We began with a 65-residue minibinder set against a cupredoxin family protein from Deefgea. It lay with its first helix across a patch made mostly of target loops, while its opening loop and its second and third helices added contacts around the edges.

The target sequence: MLTKLSKLVLAFSGLVVSTCVWSSGSHHAHDPMGEPAKTTTRTISIRMSDTMRYTPNVIQIKRGEAVTLAFKNEGQLKHEAVLGQLDELKKHAELMKMHPDMEHDDPKSISAKAGETALMKWKFTKAGTFYIACLKPGHFEAGMRAQIVVK

The starting binder: QDFQFYDPEALRALAREAARAFLERWREQGGTDPERFARDARRVLERMRPEQQEAFLEELARQLQ

Predicted starting complex, target first:
């Protein structure tokens, strides 16, 4: 009799654990790259062009550093910069070719019209190689990406 | 690496899109001066590869007809 009730309680406990995995309130605390920053110690200027290039295309950052990435769009096309891991960005770029009007609305992305400068403030808390990329249709495949090396 | 791929036709298509964006902005700004148009277009072209320049100019000509 008690063993049946104990098995039933364990089954319900398993269900509660599943709902706890859904706790999504502090997504930035679980981000594999870091978190948004309010204050930063330096500004890195990055030019975006219609040749589908970021300049510079390799950025060195110290682990724990909070930086302002200042993206200047020098082209005629709207450009983006989306921070992420390479496989994620590659998959997202393919999706954008099928859904070109989809907009990004999160702290890991910016967009800039021709002539605009847009800012991304980020604290890089994890060592690794991360990327920024433009996900406008075709731009990623044309080479519009840069490395962010965090050591 | 495939992420550094240069597809000439993709670059031409993007240059044609840039030409349409250039014209849209120029018209929105109320542009009517041919000398300013030519000067502004030259500045865009200077930032482009040769194959992009050709496609940009062809698209401008097509759109202005």
């Amino acid at each position: 009799m008690l063993t049946k009730l104990s098995k039933l309680v364990l089954a319900f406990s398993g269900l509660v654990v599943s709902t706890c995995v859904w706790s999504s309130g502090s997504h930035h605390a679980h981000d594999p790259m870091g978190e948004p920053a309010k204050t930063t110690t330096r500004t890195i200027s990055i030019r975006m062009s219609d040749t589908m290039r970021y300049t510079p295309n390799v950025i060195q950052i110290k682990r724990g550093e909070a930086v302002t990435l200042a993206f200047k769009n020098e082209g005629q096309l709207k450009h983006e910069a989306v921070l992420g891991q390479l496989d994620e960005l590659k998959k997202h770029a393919e999706l954008m070719k099928m859904h070109p009007d989809m907009e990004h609305d999160d702290p890991k992305s910016i967009s800039a019209k021709a002539g605009e400068t847009a800012l991304m403030k980020w604290k890089f808390t994890k060592a690794g190689t991360f990327y920024i990329a433009c996900l406008k249709p075709g731009h990623f495949e044309a080479g519009m990406r840069a490395q962010i090396v965090v050591k | 690496q495939d992420f550094q791929f240069y597809d000439p036709e993709a670059l031409r298509a993007l240059a044609r899109e840039a030409a349409r964006a250039f014209l849209e902005r120029w018209r929105e700004q109320g542009g009517t001066d041919p000398e300013r148009f030519a000067r502004d277009a030259r500045r865009v072209l200077e930032r482009m590869r040769p194959e992009q320049q050709e496609a940009f100019l062809e698209e401008l000509a097509r759109q202005l007809q």

Nothing here was measured: the complexes were predicted, and each effect on binding was judged by computation from the modelled interface.

Along the binder's first helix, L14 rested on the target's M52 and H139, and E17 and A18 lay against target L77. The binder's A21, F22, R25 and V44 gathered around target Q76, and its F3 lay along target L86 and R145. Each variant was made from the best design so far and compared with it.

We started with F22M, in the first helix, where the binder's phenylalanine packed against target Q76. Predicted affinity fell sharply. The variant could not be placed on the target with confidence, so there were no new contacts to read. A flexible methionine may have been a poor substitute for a broad, rigid ring.

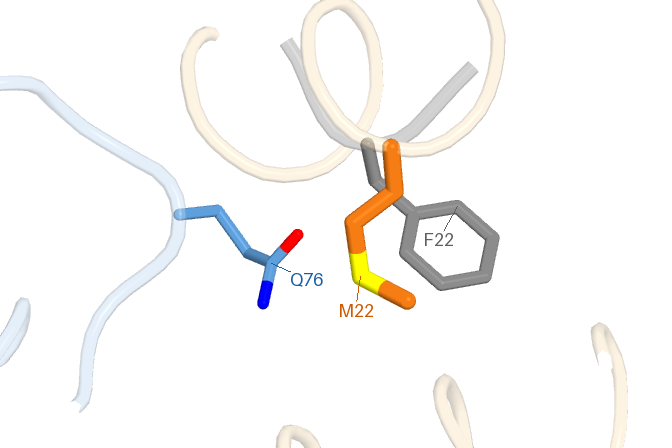
F22M beside target Q76, with the variant laid onto the earlier design's pose, the old side chain in gray, the new one in orange and the target in blue. Here and below, any dashes link polar atoms that lie close in one sampled model; the text follows the consensus of the predictions, so the two can differ.

Next came Q52E, in the third helix. The binder's glutamine donated a hydrogen bond to the backbone of target D50 and leaned on T51. The mutation was predicted to weaken binding, and the docking became uncertain. Glutamate has nearly the same shape but cannot donate that bond, and it would bring a negative charge close to D50; either could have mattered.

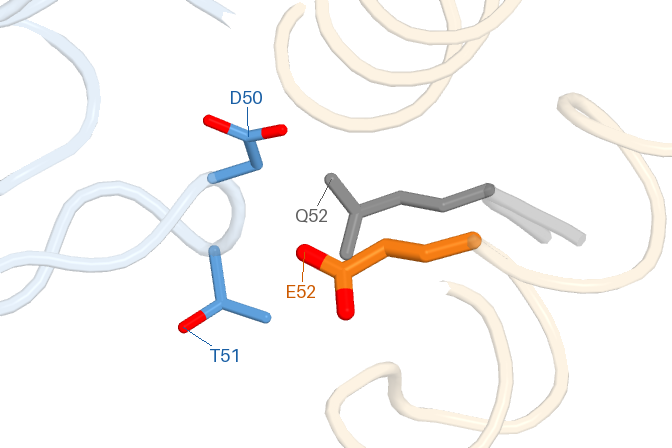
Q52E with target D50 and T51.

With F22L, we returned to the ring that lay against target Q76. This variant was a poorer predicted binder, again without a reliable pose, though the drop was smaller than with methionine. Both replacements were hydrophobic, so I would infer that the position needed the size or flat face of the ring as well.

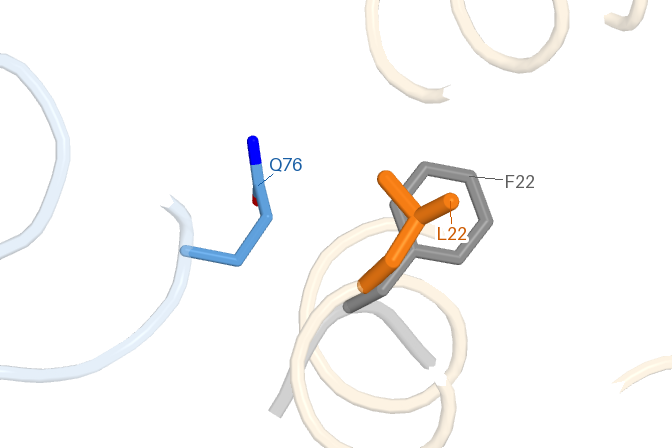
F22L next to target Q76.

One turn along the helix, R25L replaced an arginine that hydrogen-bonded to target Q76 and packed on A114. The calculation strongly disfavored it, and no convincing complex emerged. Leucine has no polar group to offer the glutamine's amide, which made the missing hydrogen bond a likely cause.

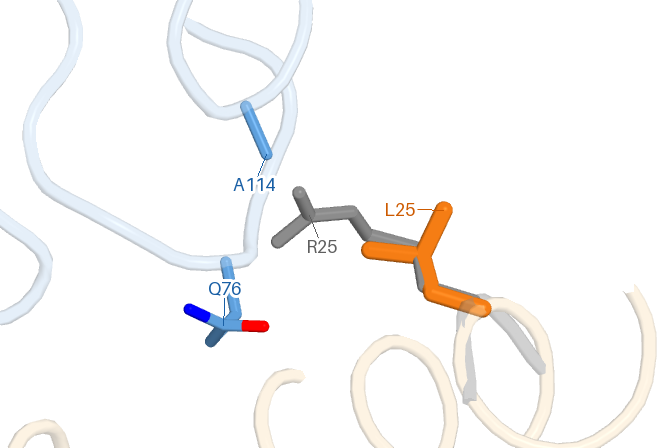
R25L with target Q76 and A114, the variant laid onto the earlier design's pose.

In the second helix, R47Q changed an arginine that formed a salt bridge with target E74. Predicted affinity stayed about level, and we kept the arginine. The glutamine only grazed target S49, D50, T51 and E74, while the binder's A18 picked up a contact with D50. The salt bridge apparently contributed little, as is common where water competes for the charges.

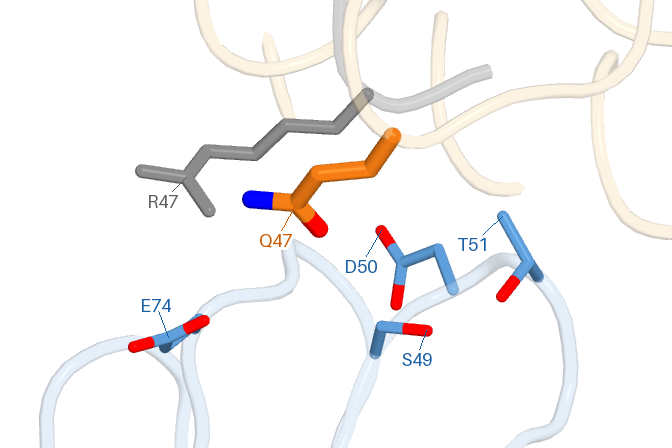
R47Q among target S49, D50, T51 and E74.

On the same helix, V44F put an aromatic ring in place of a valine that packed against target Q76. This was expected to hurt, and the model no longer settled on a trustworthy arrangement. With several binder side chains already surrounding Q76, there may have been too little room for the ring.

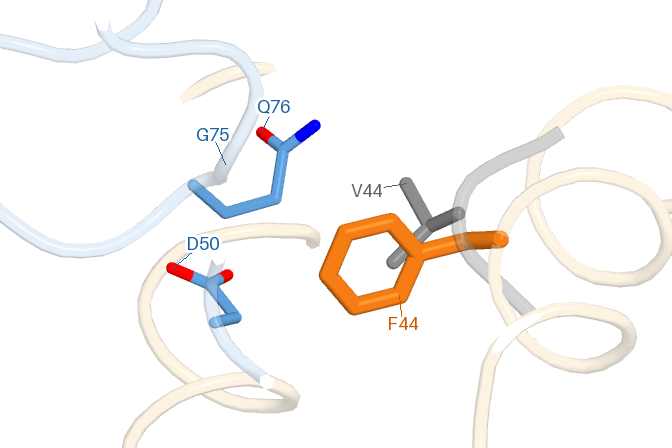
V44F near target D50, G75 and Q76.

We then moved to the binder's opening loop for Y6V. The tyrosine both packed against target R53 and hydrogen-bonded to it. The mutation was predicted to strengthen binding, and it was carried forward. Valine gave up R53 and settled against A142, in a short target helix. A compact nonpolar side chain suits an alanine surface, and it may have let the loop sit more comfortably.

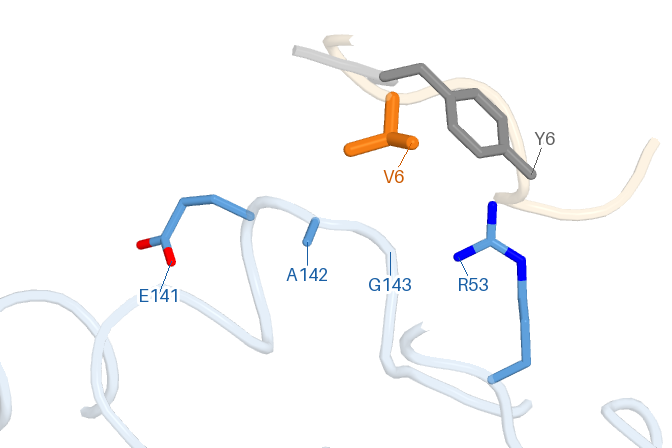
Y6V with target R53, E141, A142 and G143.

Next door, D7Q altered an aspartate that had no consistent contact with the target. Predicted affinity fell, and the binder's position became doubtful. The contacts did not explain this. Aspartate just ahead of a helix often caps it, so the binder's own structure may have been affected.

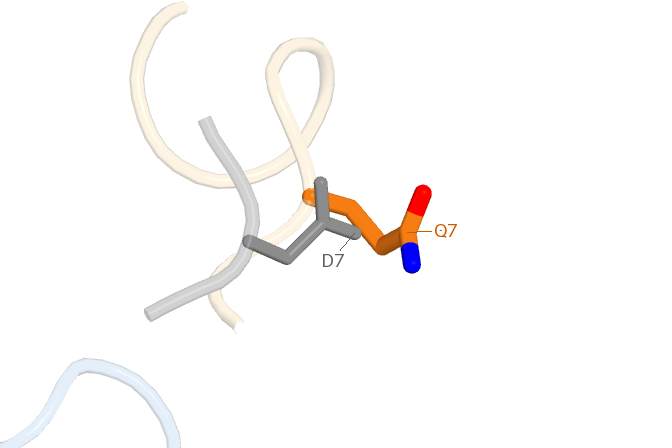
D7Q, with no target residue close enough to be drawn.

Back in the first helix, A18K exchanged the small alanine resting on target L77 for a lysine. The result was a much poorer predicted binder, with no dependable docking. Presumably a long, charged side chain could not be accommodated where the helix ran close to a hydrophobic leucine.

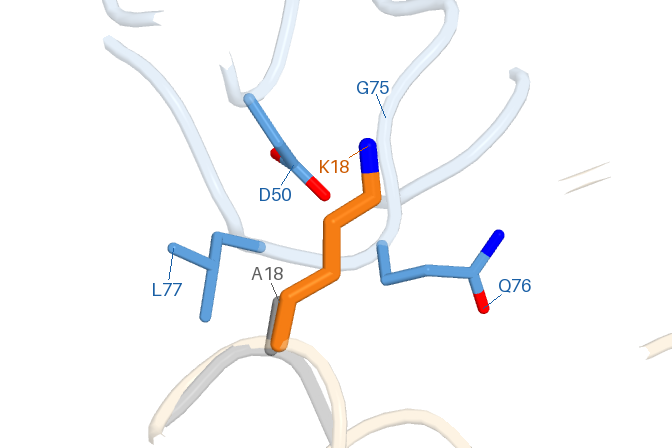
A18K with target D50, G75, Q76 and L77, the variant laid onto the earlier design's pose.

R25I revisited the binder arginine that bonded to target Q76 and touched A114. It was expected to hurt badly, and the pose was again unresolved. Isoleucine, like leucine, cannot hydrogen-bond through its side chain, so the two results pointed to the same missing interaction.

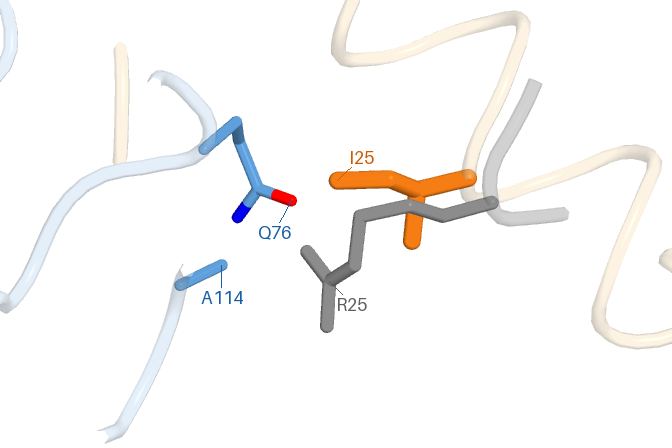
R25I beside target Q76 and A114.

R49L lay in the loop between the binder's second and third helices, where the arginine sat close to another positive charge, target R53. The calculation favored this mutation, and it joined Y6V in the best design so far. The leucine only brushed target T51, so the gain probably came more from relieving repulsion than from new packing.

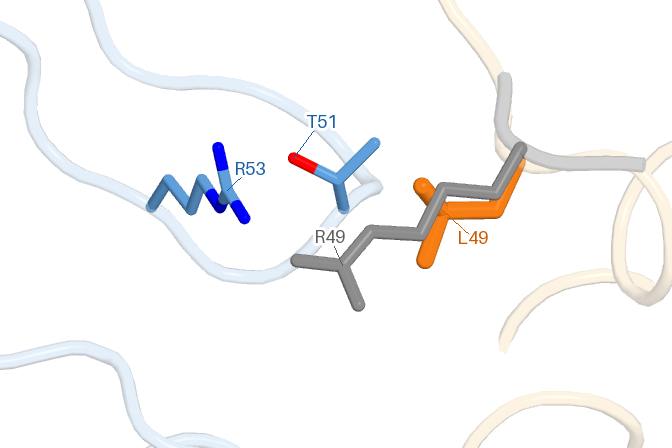
R49L with target T51 and R53.

In the same loop, M48L replaced a methionine that made only glancing contact with target D50 and T51. Predicted affinity rose, and we kept this mutation too. The leucine packed against D50, although the binder's Q52 lost its packing on T51. A shorter, branched side chain may have fitted this spot more snugly than the mobile methionine.

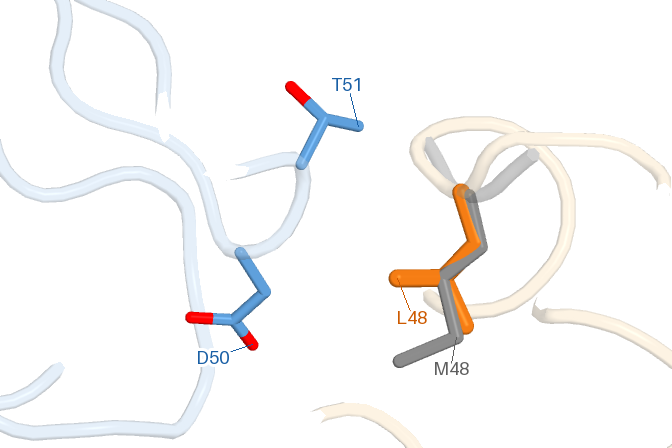
M48L against target D50 and T51.

W26F, in the first helix, changed a tryptophan with no lasting contact to the target. The calculation showed no real preference, so the tryptophan stayed. Phenylalanine did not engage the target either, and the smaller ring seemed adequate for whatever role the position had within the binder.

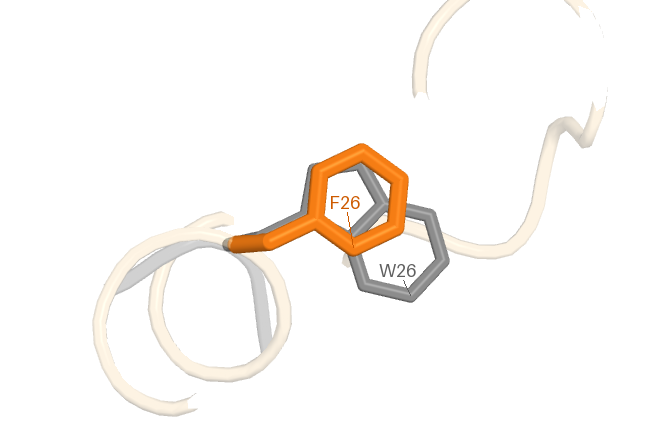
W26F, with no target residue near enough to be shown.

Earlier in that helix, L14N placed a polar amide where leucine had packed on target M52 and H139. This was predicted to weaken binding greatly. The asparagine still touched M52 but lost H139. Elsewhere, the binder's F3 gained packing on target Y131 and Q147, and its F5 made a backbone hydrogen bond to R145. Those additions evidently did not compensate, which suggested that nonpolar cover over M52 and H139 mattered more.

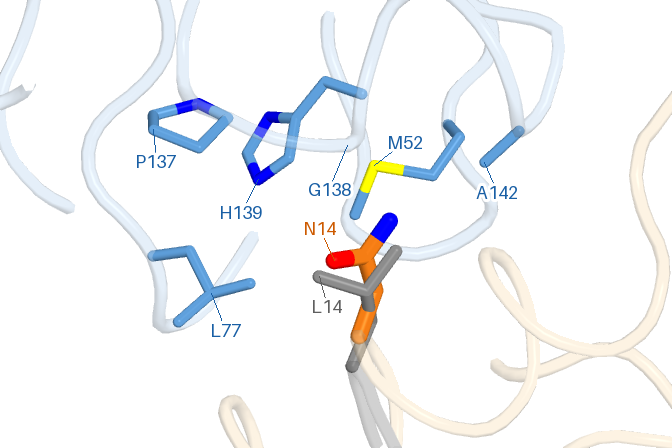
L14N with target M52, L77, P137, G138, H139 and A142.

F5E introduced a charge into the opening loop, at a phenylalanine that had no steady partner on the target. Predicted affinity was essentially unchanged, and the mutation was not adopted. The glutamate found no partner either, consistent with a side chain that took little part in the interface.

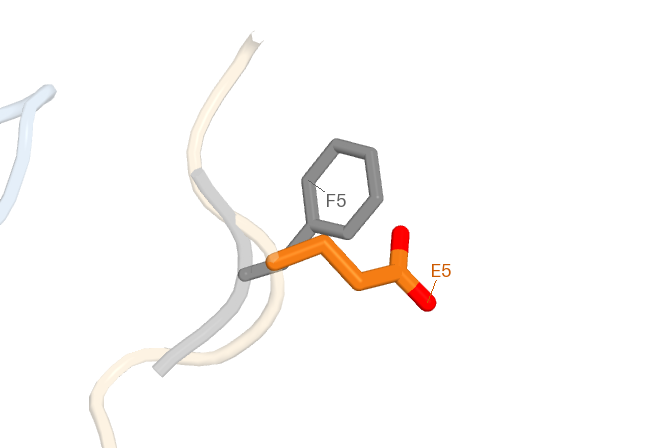
F5E, with no target residue within drawing distance.

With R25N, we again replaced the arginine that hydrogen-bonded to target Q76 and packed on A114. The variant was about as good a predicted binder, so arginine remained. Asparagine gave up A114 but hydrogen-bonded to both the side chain and the backbone of Q76. Set beside leucine and isoleucine, this suggested that hydrogen bonding was what the position needed, and that length and positive charge were dispensable.

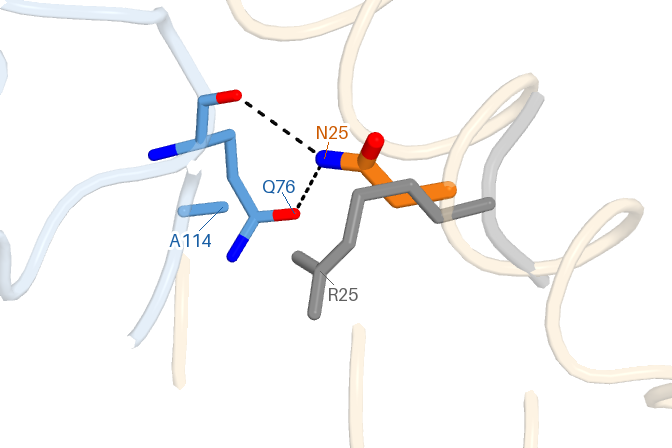
R25N with target Q76 and A114.

The best design overall carried Y6V, M48L and R49L. It was a far better predicted binder than the start, and its interface was modelled with confidence.

Its sequence: QDFQFVDPEALRALAREAARAFLERWREQGGTDPERFARDARRVLERLLPEQQEAFLEELARQLQ

In that complex, the binder's V6 lay on target A142, L48 on D50 and L49 on T51. Binder L11 joined L14 against target M52, and the cluster around Q76 remained in place.

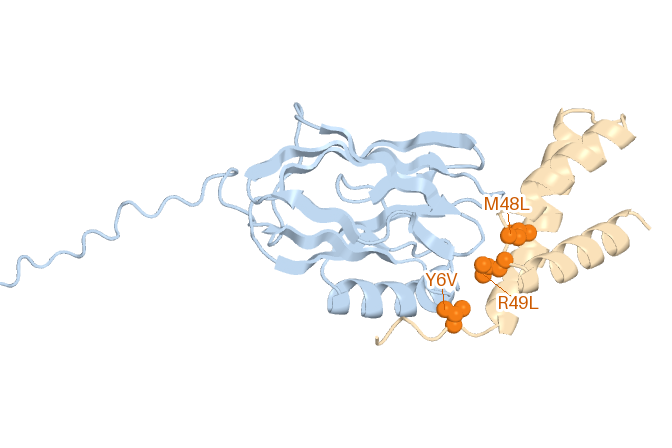
The whole final complex, with the target in pale blue, the binder in pale orange and the side chains that differ from the start as orange spheres.

So what did this target want from a binder? The predictions favored a hydrophobic side chain at binder position 14, covering target M52 and H139, and a small one at 18, where the helix passed L77. Around target Q76, they favored an aromatic ring at 22, a compact residue at 44 and a hydrogen-bonding side chain at 25, either arginine or asparagine. At the edges, they preferred valine at 6 against A142, leucines at 48 and 49 along D50 and T51, and a glutamine at 52 able to donate to the D50 backbone.

They disfavored bulk at binder positions 18 and 44, a polar residue at 14, a purely hydrophobic one at 25, positive charge beside target R53 and an acid facing D50. Binder positions 5, 26 and 47 tolerated the substitutions tried, whereas D7 was best left alone even though it made no steady contact with the target.